Scientist: The target is the phosphopantetheine attachment site from Actinomycetes: MSEPRTAHNTEEIKRITVQWAAEILEEPEMTAQDNFLDLGGHSILALRLCRYAAERFGVEYDIMTLFEQDLAAAAEDLATKIASARSNPSGKE

The starting nanobody, numbered sequentially along its chain, is: ELQLVESGGGLVQAGGSLTVSCAASGRTLSDKYLGWSRQAPGKERELVAGILSNGKLFYADTVKGRFTISRDNAKNTLYLQMNSLKPEDTAMYYCAAVEVTGPLDDTIYWGQGTQVTVSG

Predicted structure:
Amino acid sequence: MSEPRTAHNTEEIKRITVQWAAEILEEPEMTAQDNFLDLGGHSILALRLCRYAAERFGVEYDIMTLFEQDLAAAAEDLATKIASARSNPSGKE
Amino acid sequence: ELQLVESGGGLVQAGGSLTVSCAASGRTLSDKYLGWSRQAPGKERELVAGILSNGKLFYADTVKGRFTISRDNAKNTLYLQMNSLKPEDTAMYYCAAVEVTGPLDDTIYWGQGTQVTVSG
Repeated sequence: MSEPRTAHNTEEIKRITVQWAAEILEEPEMTAQDNFLDLGGHSILALRLCRYAAERFGVEYDIMTLFEQDLAAAAEDLATKIASARSNPSGKE
Repeated sequence: ELQLVESGGGLVQAGGSLTVSCAASGRTLSDKYLGWSRQAPGKERELVAGILSNGKLFYADTVKGRFTISRDNAKNTLYLQMNSLKPEDTAMYYCAAVEVTGPLDDTIYWGQGTQVTVSG
């Protein structure tokens, strides 16, 4: 169905983010409108989620966004980082 | 097996400074995601500082500008330098490491914690 690709659109990143968060927190009913911290994403579990993103996309979530906003916002921020990293590989931060 | 042992906690007056340490044995801390979390009585454990990929650092807003996380690879030790301490910083401080075993497979190791008490 979907092609193997090096790029991902924002909606795909949201879906993946919800899937990872649901697995890490054991919350199968999570949606993109849920907050990671509110559903038990305390402490080191945020680092685990960041590691998943680093492995898959080469960039990490912003941890304060994970704690303060919904998963949709965290995924949108990650998508921006992914796009920036691929269009500017010289290491611009 | 990775083992983590915190030390350096104690009683300190408000405005003072304290460094807590996390000595690792069994495996290295290099290339791991690392963090310091704290838990005050009646509160959930919160991540206060972390080291992510490529040495990128995280600090919670409540400690930003006052706390410094660092790692000494030669000593296999993680540090948290805490300055301008407040009574609200009173907590058990735990170090943690995320050890990768596969793309979506890891183990989280925790120390047993060291108590920091800030009297004001």

All structures and binding outcomes here are computational estimates, and none has been measured.

What does L104Y/D106E do? In the binder's CDR3, L104 rests against target W20 and Y52, while D106 forms salt bridges with target R48 and R51.

Colleague: Predicted affinity falls sharply, and no reliable complex emerges. Glutamate keeps the charge but reaches farther, and tyrosine is bulkier than leucine, so either could spoil the loop's fit.

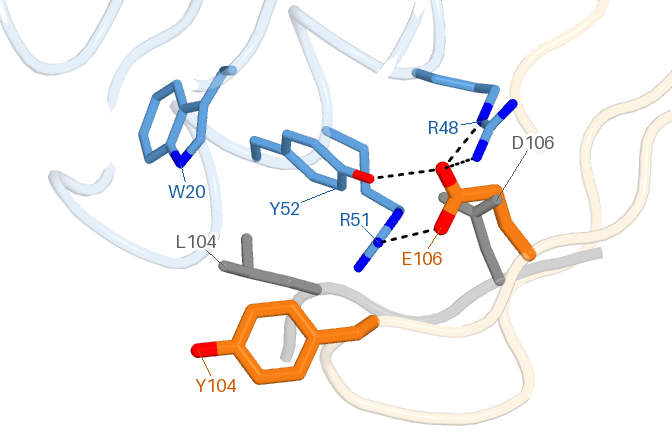
L104Y/D106E beside target W20, R48, R51 and Y52, with old side chains gray, new ones orange and target residues blue. Each close-up shows one of several predicted models, with close polar atoms joined by dashes; the text counts only contacts that most of the models share.

Scientist: And L104G alone, removing the side chain that meets target W20 and Y52?

Colleague: That design is predicted to bind far more weakly than the start, with no convincing placement on the target. Glycine probably costs both hydrophobic contact and loop stiffness.

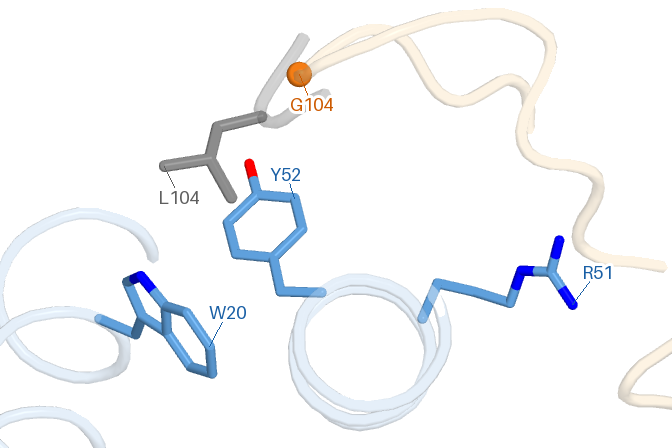
L104G near target W20, R51 and Y52.

Scientist: What about V98L/L104V? Binder V98, also in CDR3, touches target I44, and L104 has those two aromatic partners.

Colleague: Predicted affinity rises, making this the running best. L98 lies against target L47 and R48, while V104 only grazes target R51 and Y52. Elsewhere, binder F58 gains target F67, and contacts with target S43 rearrange. Leucine may fill the space beside the target helix better, though neither change is isolated.

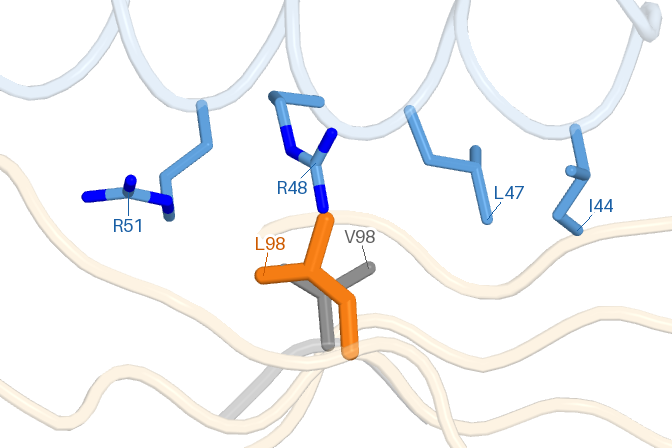
V98L among target I44, L47, R48 and R51.

Scientist: On that design, what happens with Y33H/L34W in CDR1? Y33 contacts target L47 and R51 and hydrogen-bonds to target E60; L34 just brushes target L47.

Colleague: The pair is strongly disfavored by the calculation, and the binding mode becomes uncertain. Histidine may be too short to replace tyrosine's contacts, or tryptophan may crowd a position that usually faces the nanobody's core.

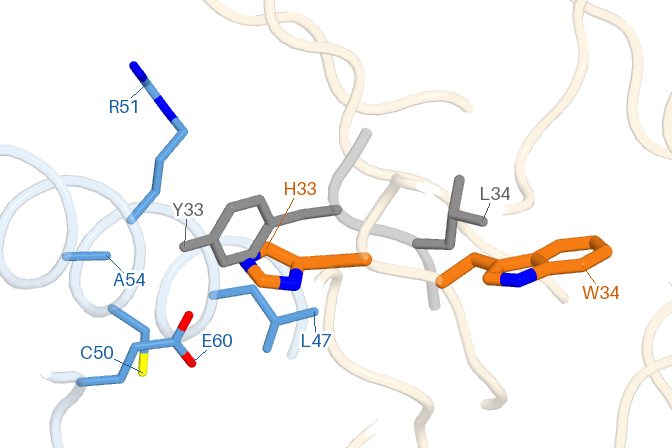
Y33H/L34W with target L47, C50, R51, A54 and E60.

Scientist: How about G35Y/L98I? Binder G35 scarcely reaches target L47, and L98 sits against target L47 and R48.

Colleague: Predicted affinity decreases steeply, leaving no trustworthy structure. A ring replacing glycine could obstruct the target's approach, but this design alone cannot separate the two changes.

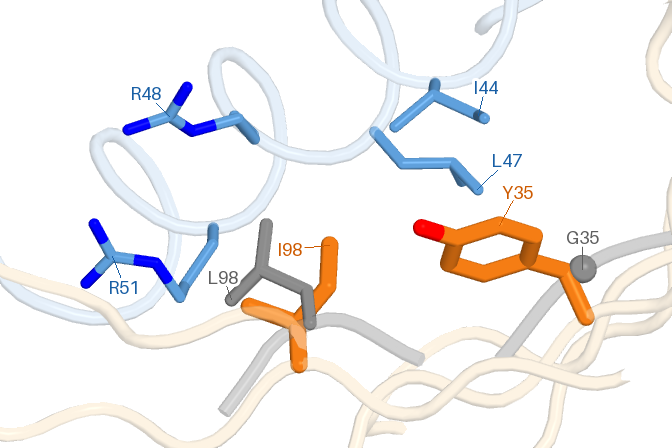
G35Y/L98I beside target I44, L47, R48 and R51.

Scientist: And S53K/L98V? In CDR2, S53 hydrogen-bonds to target E60 through both backbone and side chain. L98, against target L47 and R48, returns to valine.

Colleague: This is predicted to be highly deleterious, and the complex cannot be modelled with confidence. Lysine might seem suited to a glutamate, but its length may not fit here. Valine may also give up useful packing.

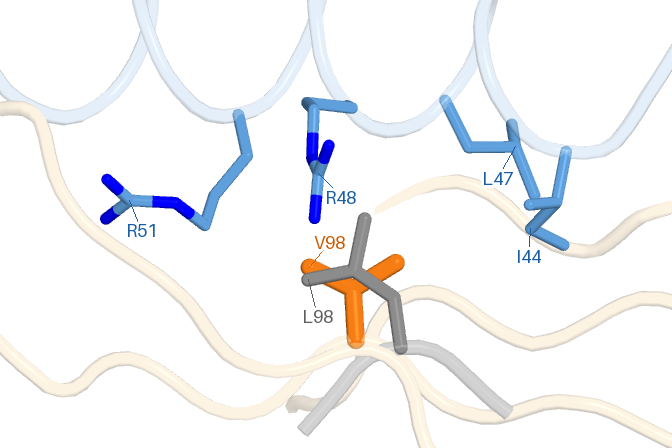
L98V near target I44, L47, R48 and R51.

Scientist: What does L98I do by itself, at that same contact with target L47 and R48?

Colleague: It is predicted to bind more tightly, so the running best now carries I98 and V104. Isoleucine keeps both partners and adds target I44, while the binder's framework picks up contacts with target H42 and S43. It seems to combine valine's early branching with leucine's reach. That also points to G35Y as the problem in the earlier pair.

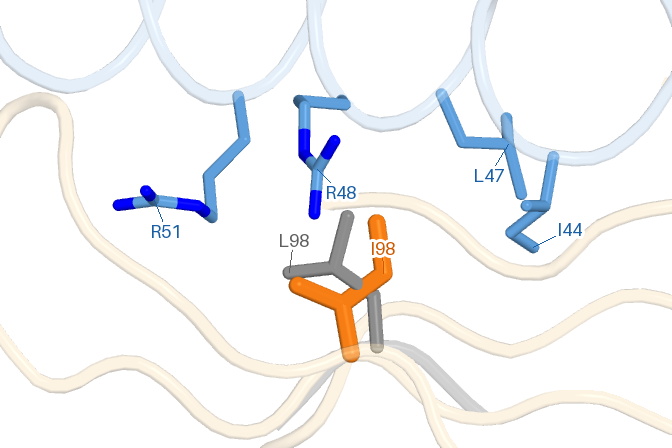
L98I among target I44, L47, R48 and R51.

Scientist: Binder N54, in CDR2, has no consistent contact with the target. What about N54W?

Colleague: Predicted affinity falls. Tryptophan does reach the target loop at G58, V59 and E60, but binder Y33 loses target C50, and binder S37 loses its hydrogen bond to target S43. Accommodating the ring in this setting may disturb the rest of the interface.

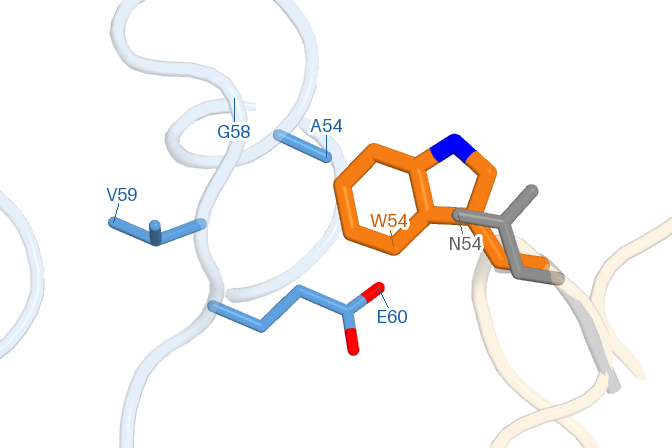
N54W with target A54, G58, V59 and E60.

Scientist: And N54S/V104I? N54 lacks a steady partner, while V104 touches target Y52 and makes a backbone hydrogen bond to it.

Colleague: There is a large decrease in predicted affinity. S54 hydrogen-bonds to target E60, and I104 still touches target Y52, but the backbone bond disappears, as does binder L52's contact with target I63. Those losses may outweigh the new bond; which change causes them is unclear.

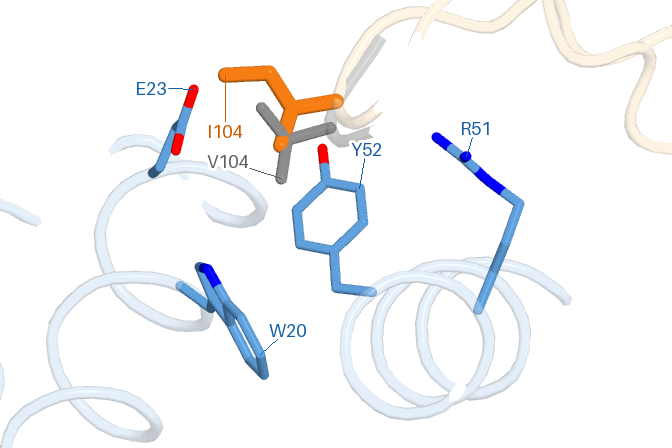
V104I near target W20, E23, R51 and Y52.

Scientist: What about V100E/D106Q? Binder V100 leans on target R51, and D106 pairs with target R48 and R51.

Colleague: The calculation strongly disfavors it and finds no dependable binding mode. Moving the negative charge along CDR3 probably sacrifices well-placed salt bridges, a nonpolar contact with the arginine's stem, or both.

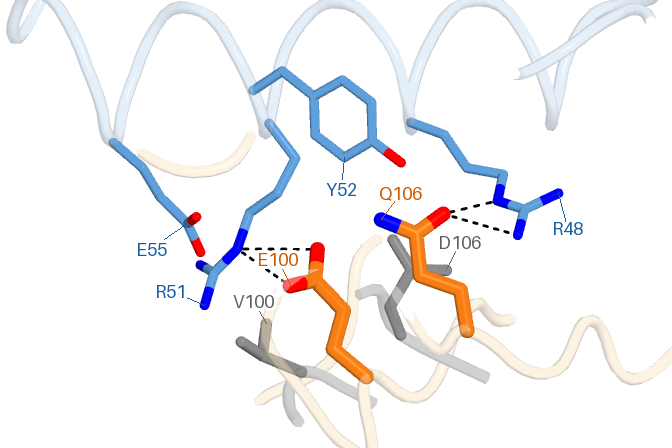
V100E/D106Q beside target R48, R51, Y52 and E55.

Scientist: How does S53Y fare, replacing the serine that hydrogen-bonds to target E60?

Colleague: It is predicted to bind much more weakly. The backbone bond survives and the ring lies against target E60, but the side-chain bond is gone, and binder Y33 and L52 both lose target C50. Bulk here probably pushes the neighboring residues out of place.

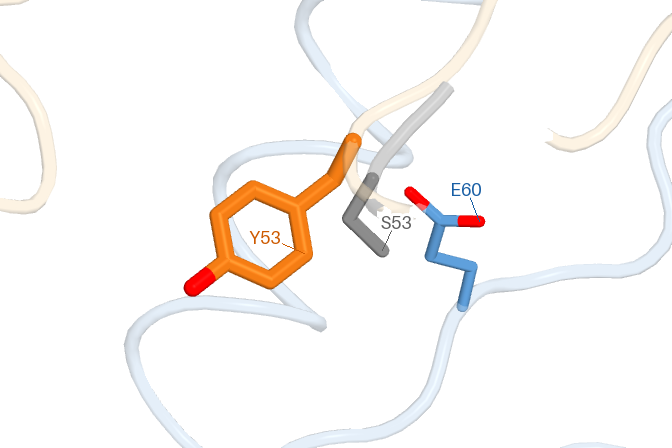
S53Y next to target E60.

Scientist: And V104Y/I108H? Binder V104 meets target Y52, and I108 covers target I44 and R48.

Colleague: Predicted affinity falls a long way, with no credible complex to inspect. Both designs containing Y104 fare poorly, suggesting the ring is too large, though neither isolates it. Polar histidine may also be a poor partner for target I44.

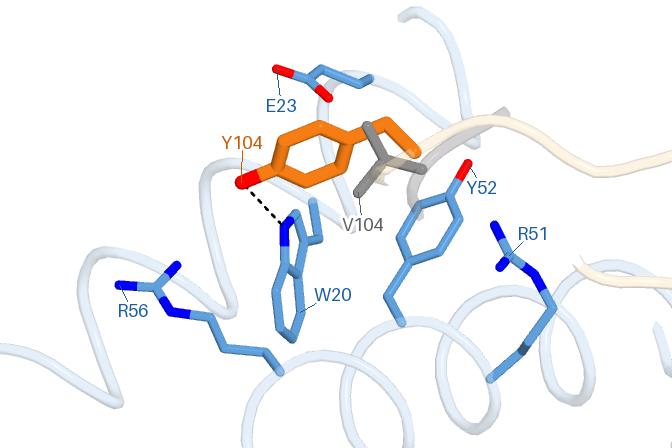
V104Y with target W20, E23, R51, Y52 and R56.

Scientist: What happens with Y33W/G35M? In the running best, Y33 contacts target C50, R51 and E60, hydrogen-bonding to the glutamate, and G35 skims target I44 and L47.

Colleague: The pair is predicted to be severely deleterious, and its placement is unresolved. Tryptophan removes the tyrosine hydroxyl, while methionine adds bulk where the target helix comes close. Either could be responsible.

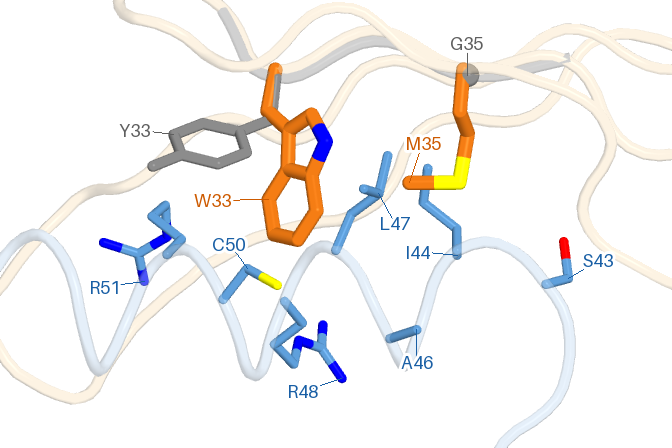
Y33W/G35M laid onto the earlier design's pose, with target S43, I44, A46, L47, R48, C50 and R51.

Scientist: What about L57I, at a CDR2 position with no stable target contact?

Colleague: Predicted affinity decreases sharply. Isoleucine finds no partner either, while binder E44 and R45 lose target H42 and S43, respectively. The contacts do not really explain so large an effect.

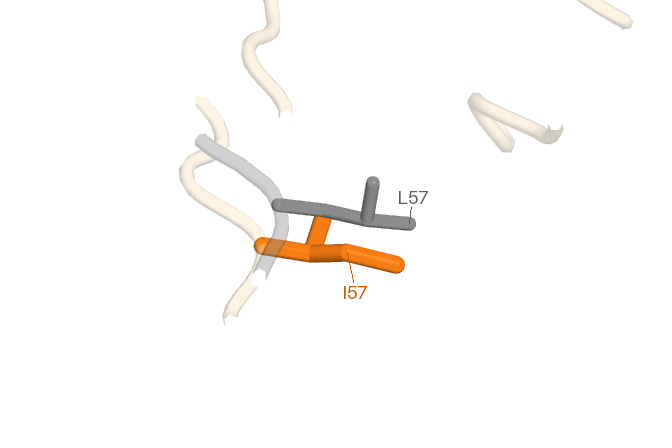
L57I, with no target residue close enough to draw.

Scientist: And L34N/S53D? Binder L34 lightly touches target I44 and L47, and S53 has its hydrogen bonds to target E60.

Colleague: This is predicted to be roughly neutral, so the running best stands. N34 stays at the margin of the interface. D53 keeps the backbone bond but puts a negative charge beside target E60. Its modest size, or new contacts such as binder Y33 with target L47, may make that repulsion tolerable.

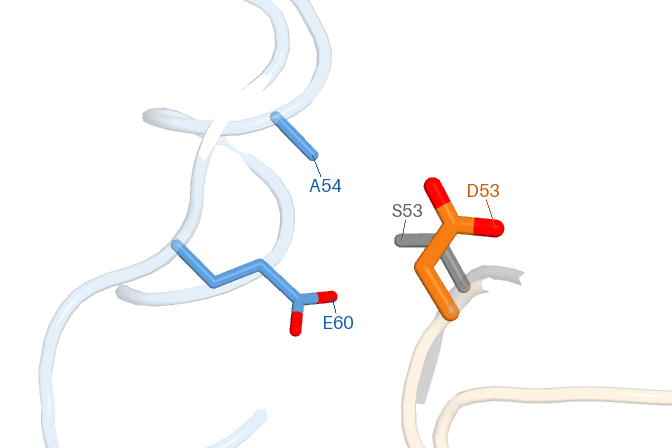
S53D near target A54 and E60.

Scientist: What does S53G/N54W do? It replaces the serine bonded to target E60 and the asparagine without a steady partner.

Colleague: Predicted affinity increases, and both changes join the running best. G53 retains the backbone bond to target E60, and W54 spreads over target A54, G58, V59 and E60. Binder Y33 gains target L47, and binder V104 gains target W20. Since N54W alone is disfavored, glycine plausibly supplies the room or backbone flexibility the ring needs, although S53G could also help by itself.

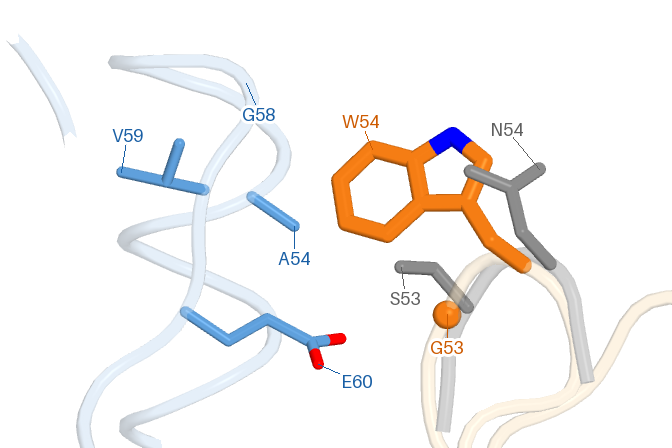
S53G/N54W with target A54, G58, V59 and E60.

Scientist: How about F58R on that design? Binder F58, in CDR2, sits against target I63 and M64.

Colleague: The calculation heavily disfavors it. R58 forms a salt bridge with target D62 and still touches target I63, but loses target M64; binder V104 also loses target W20. An exposed charge pair probably cannot replace an aromatic ring on this hydrophobic patch.

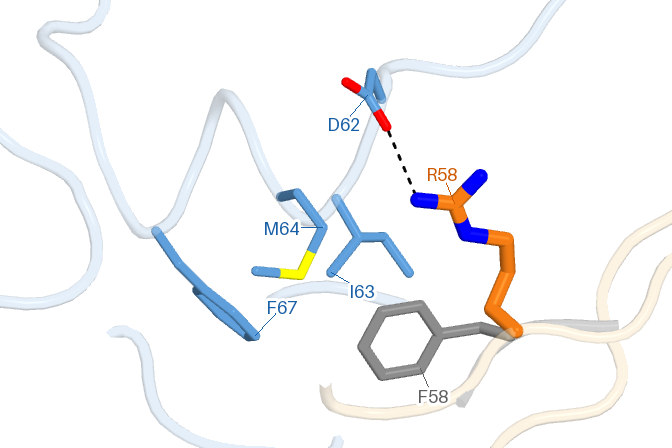
F58R beside target D62, I63, M64 and F67.

Scientist: Which design is best overall?

Colleague: The one carrying S53G/N54W/V98I/L104V. It is predicted to bind far more tightly than the start, with a confidently modelled interface: ELQLVESGGGLVQAGGSLTVSCAASGRTLSDKYLGWSRQAPGKERELVAGILGWGKLFYADTVKGRFTISRDNAKNTLYLQMNSLKPEDTAMYYCAAIEVTGPVDDTIYWGQGTQVTVSG

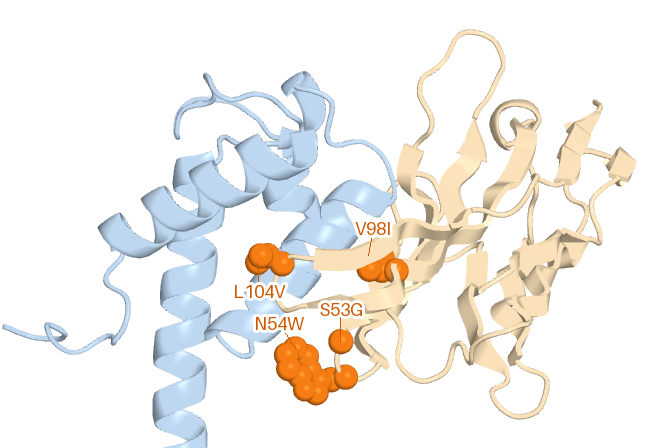
The whole final complex, with the target pale blue, the binder pale orange and side chains that differ from the start as orange spheres.

Scientist: So what does this target want from a binder?

Colleague: The predictions favor hydrophobic cover for the target helix around I44, L47 and R48. Isoleucine is the preferred residue tried at binder position 98, with A96, I108 and W110 also meeting target I44. Binder D106 supplies a negative charge for target R48 and R51, and Y33 links that helix to target E60, though both are only ever changed in pairs.

At binder position 104, the predictions favor an aliphatic side chain such as valine or leucine against target W20 and Y52. In CDR2, they favor phenylalanine at 58 over target I63 and M64, a small residue at 53 with its backbone bonded to target E60, and tryptophan at 54 when glycine precedes it.

They argue against bulk at binder 53 and probably 35, glycine and possibly tyrosine at 104, trading F58 for a salt bridge, and even the conservative L57I. A new contact seems to help only when the rest of the interface can accommodate it.